# Reading a minibinder's interface with purine-nucleoside phosphorylase

A phenylalanine on a helix, beside the exposed edge of a β-strand, marks this site on purine-nucleoside phosphorylase from Bacillota. The mutants below are ranked variants of a 65-residue minibinder directed at it. Every structure and outcome here is computed, with no binding measurements behind it.

Target sequence: MKNKKCILVSACLLGENCKYNGDNNYNQAVIDFVADKDVLAVCPEVAGRLPVPREPVEILKGRPCDVNGNFYDKEFQVGIDHTLSSLAEKNIDLAILQSRSPSCGVNQIYDGHFSSRKIEGSGLLGKFVAQRSTNLVKKIF

Starting binder: MIVNFTNGSTLDFDLVSDSRIVLEFDEDGNPARILAKDKDGNDIKVEISKKEDLIAFLKAFDKVR

Folding the sequences together gives this model.
Amino acid sequence: MKNKKCILVSACLLGENCKYNGDNNYNQAVIDFVADKDVLAVCPEVAGRLPVPREPVEILKGRPCDVNGNFYDKEFQVGIDHTLSSLAEKNIDLAILQSRSPSCGVNQIYDGHFSSRKIEGSGLLGKFVAQRSTNLVKKIF
Amino acid sequence: MIVNFTNGSTLDFDLVSDSRIVLEFDEDGNPARILAKDKDGNDIKVEISKKEDLIAFLKAFDKVR
Repeated sequence: MKNKKCILVSACLLGENCKYNGDNNYNQAVIDFVADKDVLAVCPEVAGRLPVPREPVEILKGRPCDVNGNFYDKEFQVGIDHTLSSLAEKNIDLAILQSRSPSCGVNQIYDGHFSSRKIEGSGLLGKFVAQRSTNLVKKIF
Repeated sequence: MIVNFTNGSTLDFDLVSDSRIVLEFDEDGNPARILAKDKDGNDIKVEISKKEDLIAFLKAFDKVR
């Protein structure tokens, strides 16, 4: 019986121009791999309503901040929640994720038992893994 | 099945649970890490870096999953 399995993929790896600078991280090996599979393409920052292009964001004292002092806590939370909701609706066996962290501002984010570890440069990624893989109902923040 | 990566690390799919695996790329678009759970629920984290590692992992995943 054919499963409803799906591959979660960061949209920029599939060639979508959703990086902060309007570029992509097109990856032919990823494209070739998913060509015969169901794909859920996501961009957490865009899902959180951040524009493209946009100012780079750093983590300042645990908060996403741009060079102008604007904070994006709500946008990052919305993007995380949206992505986790999409994961819960699909049977995702593999997630291929482009980390999008502010430069050097790597923050510790609880991963809901995925590793009990910091996910450097990829806070959103750790939360994706922990919530789906462990069937946990843990608060992400 | 055991996958050997260019940096000497490995992933043994026989030890990996049926939970979701994460393949993570860094901000520059290079493969960086494979994140998984073993069958006891412990974390498996494998650092990778090269295109060959990416291809090797994807081929092995497709074969066993």

Initially, binder Ile21, Leu23 and Phe25 pair their backbones with the target stretch from Asp93 to Ser99. The binder's helix rests against target Ala29, Phe33 and Leu94.

## 1. Arg33 and Lys37

What happens with valine in place of binder Arg33 and leucine in place of binder Lys37?

Prediction: The ranking holds, so the starting design stays. Neither original residue has a lasting partner. Valine meets target Asn107 and leucine meets target Gln131 and Arg132, without net benefit.

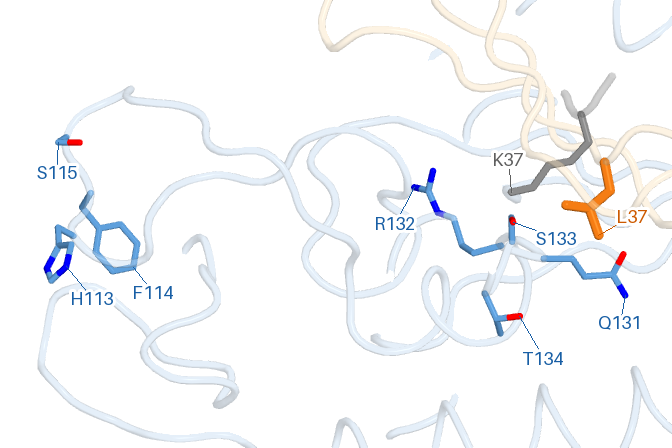
Leucine (orange) in place of binder Lys37 (gray), with target residues (blue) including Gln131 and Arg132. Here and below, any dashes link polar atoms that lie close in one sampled model; the discussion ignores those that don't recur across predictions.

## 2. Lys37

What does leucine in place of binder Lys37 do alone?

Prediction: Predicted affinity is essentially unchanged, and the mutation is set aside. The leucine only grazes target Ser133 and Thr134, probably burying little surface.

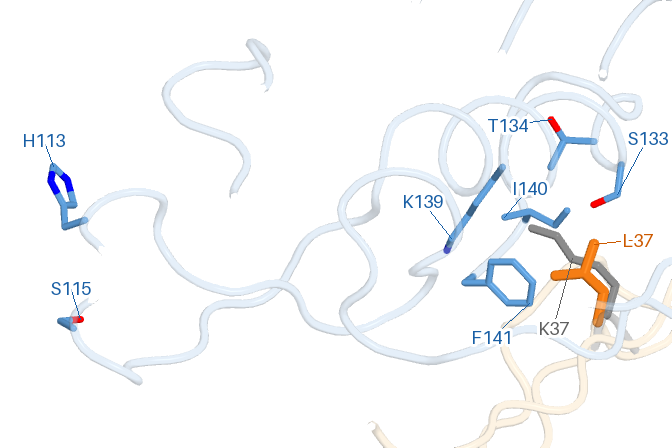
Leucine in place of binder Lys37, with target Ser133 and Thr134.

## 3. Ala32

How does aspartate in place of binder Ala32 fare?

Prediction: It roughly ties with the start and is not kept. Alanine has no stable contact, whereas aspartate forms a salt bridge with target Arg100. The charges suit each other, but that alone appears insufficient.

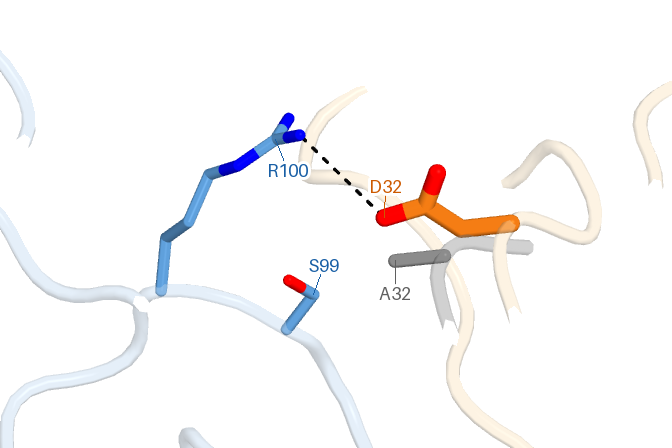
Aspartate in place of binder Ala32, with target Ser99 and Arg100.

## 4. Ala32 and Lys37

What if the binder has both aspartate in place of Ala32 and leucine in place of Lys37?

Prediction: Predicted affinity rises, making this the best design so far. Both previously idle positions engage: aspartate pairs with target Arg100 and hydrogen-bonds to Ser99, while leucine lies against target Arg132, Ser133 and Thr134. Neither mutation helps alone, so they may cooperate to seat the strand they share.

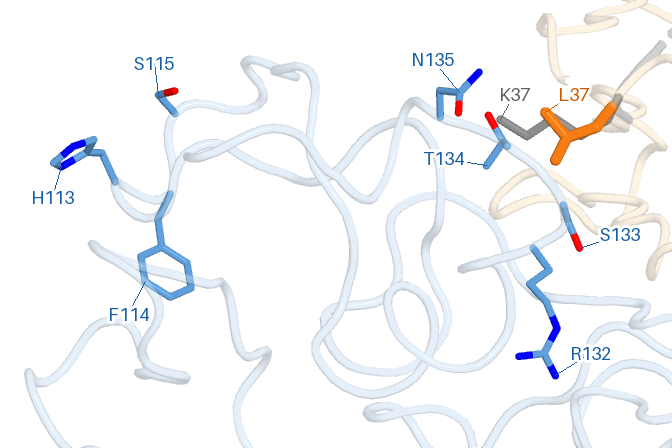
Leucine in place of binder Lys37, with target Arg132, Ser133 and Thr134.

## 5. Leu58

What follows from arginine in place of Leu58 on the binder's helix?

Prediction: The mutant is about level with the best design so far, and leucine stays. Arginine preserves the contact with target Phe33 but brings its positive charge near target Lys37, which offers no obvious advantage.

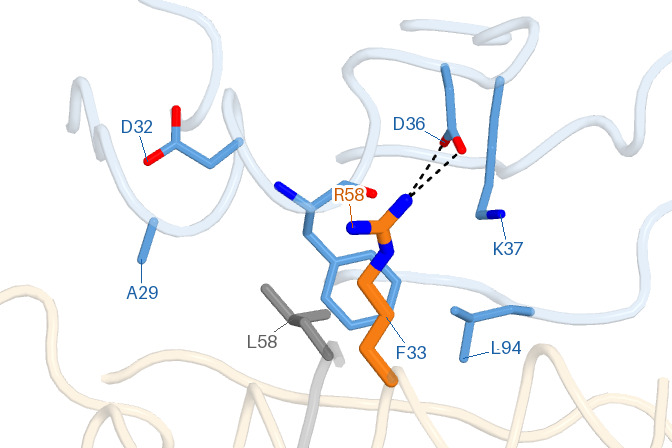
Arginine in place of binder Leu58, with target Phe33 and Lys37.

## 6. Glu24

How does the binder's pairing strand take phenylalanine in place of Glu24?

Prediction: This mutant is inferior by the score. Glutamate hydrogen-bonds to the backbone of target Val106; the ring touches target Leu97, Gln98, Ser99 and Val106 but cannot supply that bond. Binder Ser19 and Arg20 also lose hydrogen bonds, so the polar losses may outweigh the added packing.

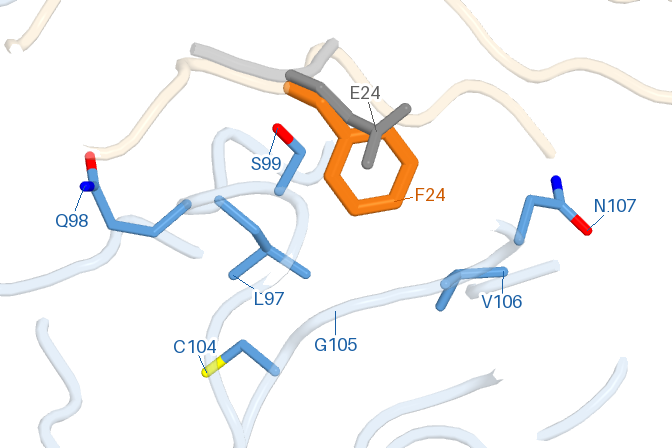
Phenylalanine in place of binder Glu24, with target Leu97, Gln98, Ser99 and Val106.

## 7. Gly29

What is the effect of threonine in place of Gly29 in a binder loop?

Prediction: Predicted affinity falls. Glycine skims target Asn25 and Asn27, while threonine presses against Asn25, and nearby binder Glu27 loses its backbone hydrogen bond to target Lys19. The loop may need glycine's conformational freedom.

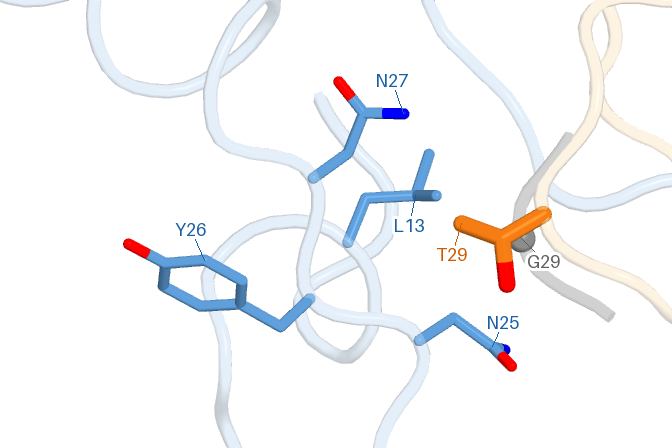
Threonine in place of binder Gly29, with target Asn25 and Asn27.

## 8. Leu35

Where does threonine in place of binder Leu35, on the strand carrying Asp32, rank?

Prediction: It is superior by the score and is carried forward. Leucine rests on target Val106 and Thr134, whereas threonine merely brushes target Val106 and Asn107. The contacts do not explain the gain, though threonine's preference for β-strands might contribute.

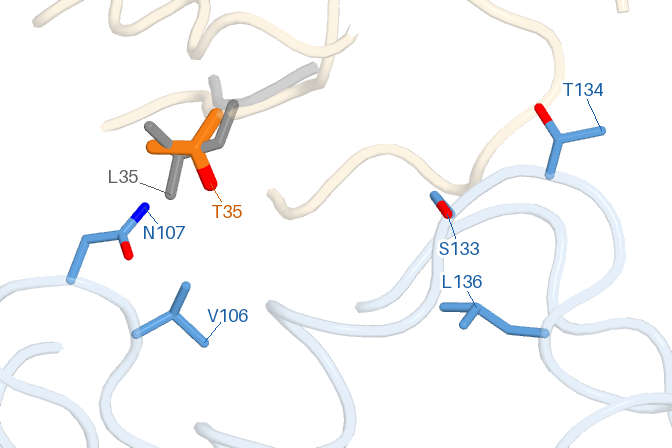
Threonine in place of binder Leu35, with target Val106, Asn107 and Thr134.

## 9. Phe61

What comes of valine in place of Phe61 on the binder's helix?

Prediction: Modelled affinity falls, so phenylalanine stays. Its ring spans target Phe33, Asp93 and Leu94. Valine keeps Phe33 and Leu94 and picks up target Lys5, but probably fills this largely nonpolar patch less well.

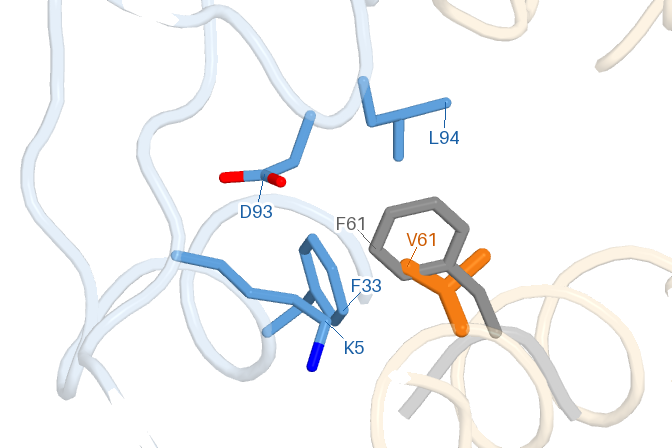
Valine in place of binder Phe61, with target Lys5, Phe33, Asp93 and Leu94.

## 10. Asp28

How does leucine in place of binder Asp28 compare?

Prediction: The ranking hardly moves, and aspartate remains. Either loop residue makes only glancing contact with target Asn25, leaving a hydrophobic side chain little to bury against.

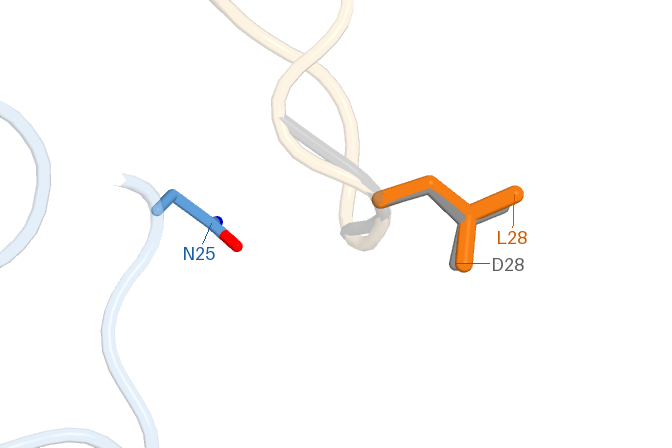
Leucine in place of binder Asp28, with target Asn25.

## 11. Phe25

What happens with histidine in place of binder Phe25?

Prediction: Predicted affinity holds steady, and phenylalanine is retained. Its ring contacts target Leu13, Asn27, Val30 and Ile96, of which histidine keeps only Leu13. Backbone pairing with target Leu97 and Ser99 survives, and a new backbone hydrogen bond to target Gln98 may help compensate.

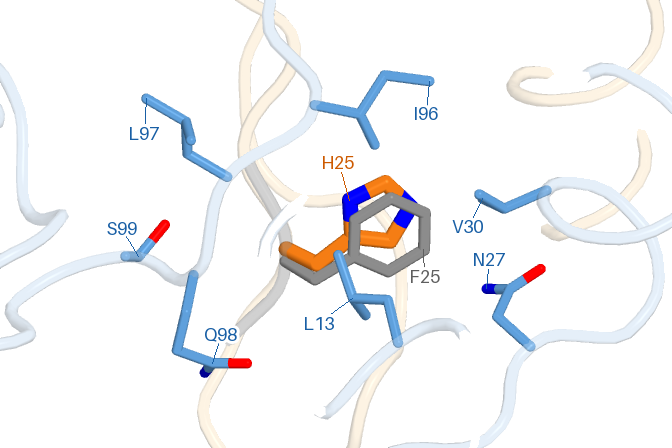
Histidine in place of binder Phe25, with target Leu13, Val30 and Ile96.

## 12. Asp28 and Phe57

What if the binder carries asparagine in place of Asp28 and leucine in place of Phe57?

Prediction: The result is a near tie, and neither is adopted. Asparagine, like aspartate, scarcely reaches target Asn25. On the helix, leucine gives up phenylalanine's contact with target Leu94, suggesting that this contact is dispensable here.

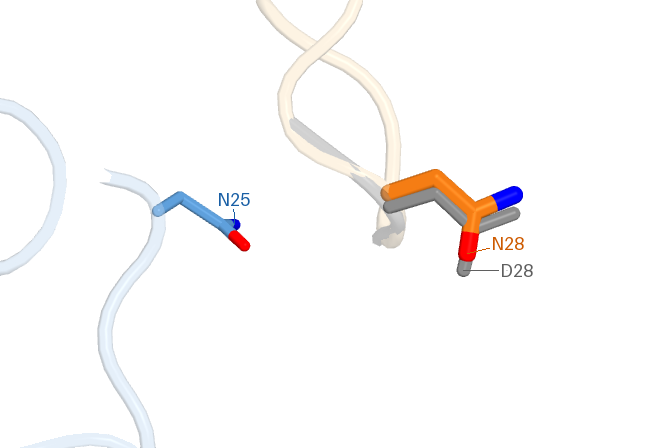
Asparagine in place of binder Asp28, with target Asn25.

## 13. Ile21

How does valine in place of binder Ile21 fare?

Prediction: There is no clear change, so isoleucine stays. Both β-branched residues lean on target Leu94 and pair with the backbone of target Ala95, so the extra carbon seems unimportant.

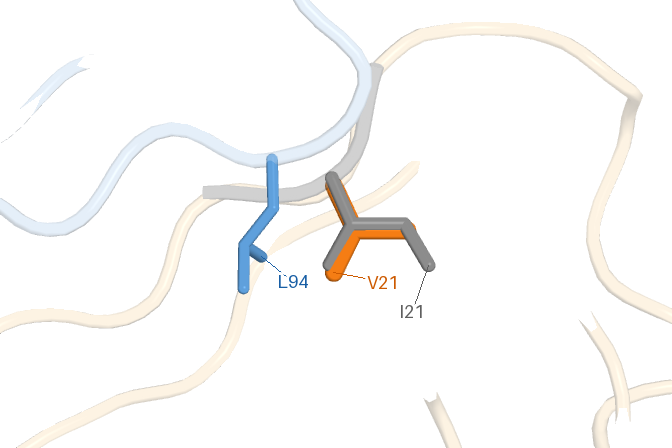
Valine in place of binder Ile21, with target Leu94.

## 14. Arg20 and Leu23

What do glutamate in place of binder Arg20 and valine in place of binder Leu23 do together?

Prediction: By the score, the pair is inferior. In the loop, glutamate removes a like-charge encounter with target Arg132 but loses arginine's hydrogen bond to the backbone of target Val129. Valine retains leucine's strand pairing and contact with target Ile96. Binder Asp32 also loses its bond to target Ser99, and neither mutation can be blamed separately.

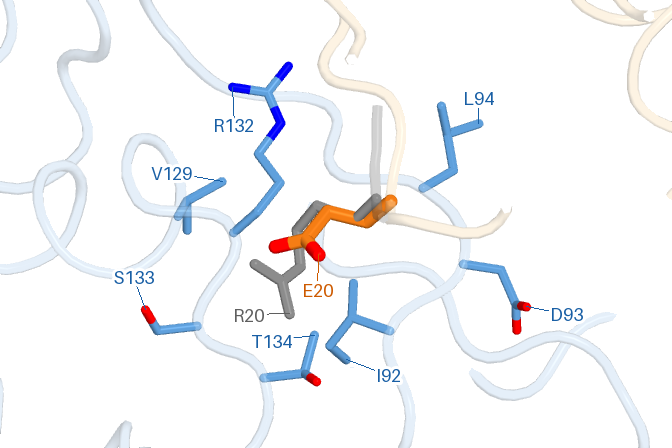
Glutamate in place of binder Arg20, with target Ile92, Asp93, Val129 and Arg132.

## 15. Ile21

What results from aspartate in place of binder Ile21?

Prediction: Computed affinity is much the same, and isoleucine is kept. Aspartate loses the packing against target Leu94, but its backbone pairs with target Asp93 as well as Ala95. As with valine, the backbone appears to matter more than the side chain.

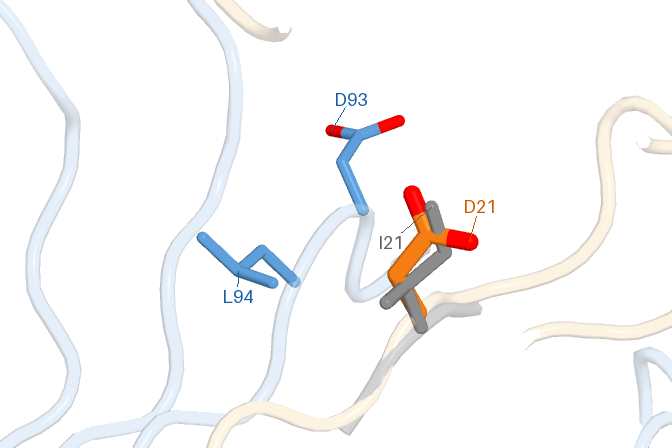
Aspartate in place of binder Ile21, with target Asp93 and Leu94.

## 16. Arg33

What does valine in place of binder Arg33 do in the best design so far?

Prediction: Predicted affinity rises, and valine is adopted. Arginine's hydrogen bond to target Gln108 gives way to a faint contact with Asn107, while binder Glu24 gains contact with target Val106 and a hydrogen bond to Asn107. The smaller, strand-favoring residue may let Glu24 settle. Mutant 1 includes this valine without a gain, so the benefit seems to depend on the surrounding mutations.

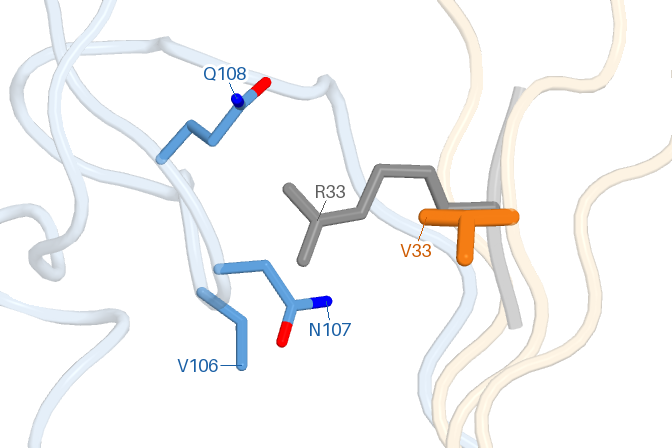
Valine in place of binder Arg33, with target Val106, Asn107 and Gln108.

## 17. Asp28

Where does tyrosine in place of binder Asp28 rank?

Prediction: It stands about level, so aspartate stays. Even this large ring only brushes target Asn25, like every other residue tried here.

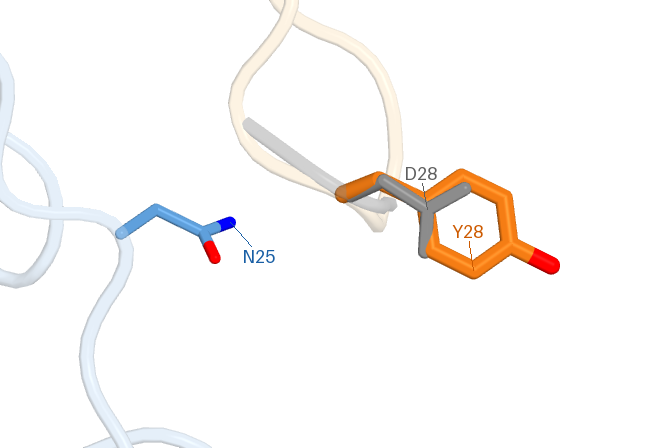
Tyrosine in place of binder Asp28, with target Asn25.

## What this target wants

The best design overall carries Asp32, Val33, Thr35 and Leu37, and its predicted affinity is far above that of the start, with a confidently modelled interface.

Final binder: MIVNFTNGSTLDFDLVSDSRIVLEFDEDGNPDVITALDKDGNDIKVEISKKEDLIAFLKAFDKVR

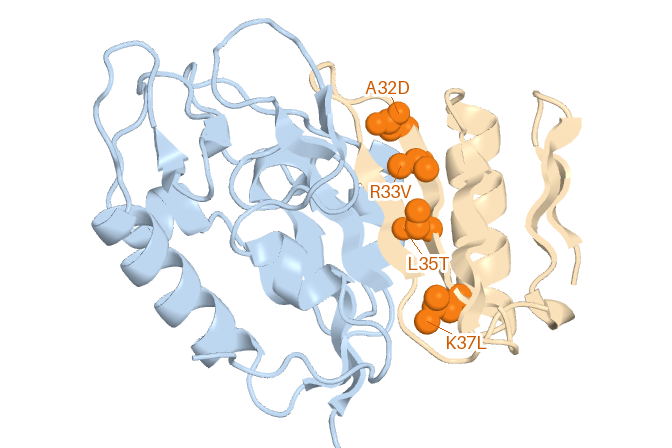
The final complex, with the target pale blue, the binder pale orange and side chains that differ from the start as orange spheres.

The predictions favor a binder strand, residues 21 to 25, paired with the target backbone from Asp93 to Ser99. Binder positions 21 and 25 tolerate the substitutions tried, while position 24 favors glutamate, which hydrogen-bonds to target Val106 and Asn107. On the binder's helix, they favor a large aromatic residue at 61, against target Phe33 and Leu94.

On the binder's neighboring strand, they favor aspartate at 32 facing target Arg100, combined with leucine at 37 against target Arg132, and small β-branched residues at 33 and 35. Binder position 28 appears indifferent.

The binder changes they disfavor are phenylalanine at 24, threonine in place of Gly29, valine at 61, and the combination of glutamate at 20 with valine at 23.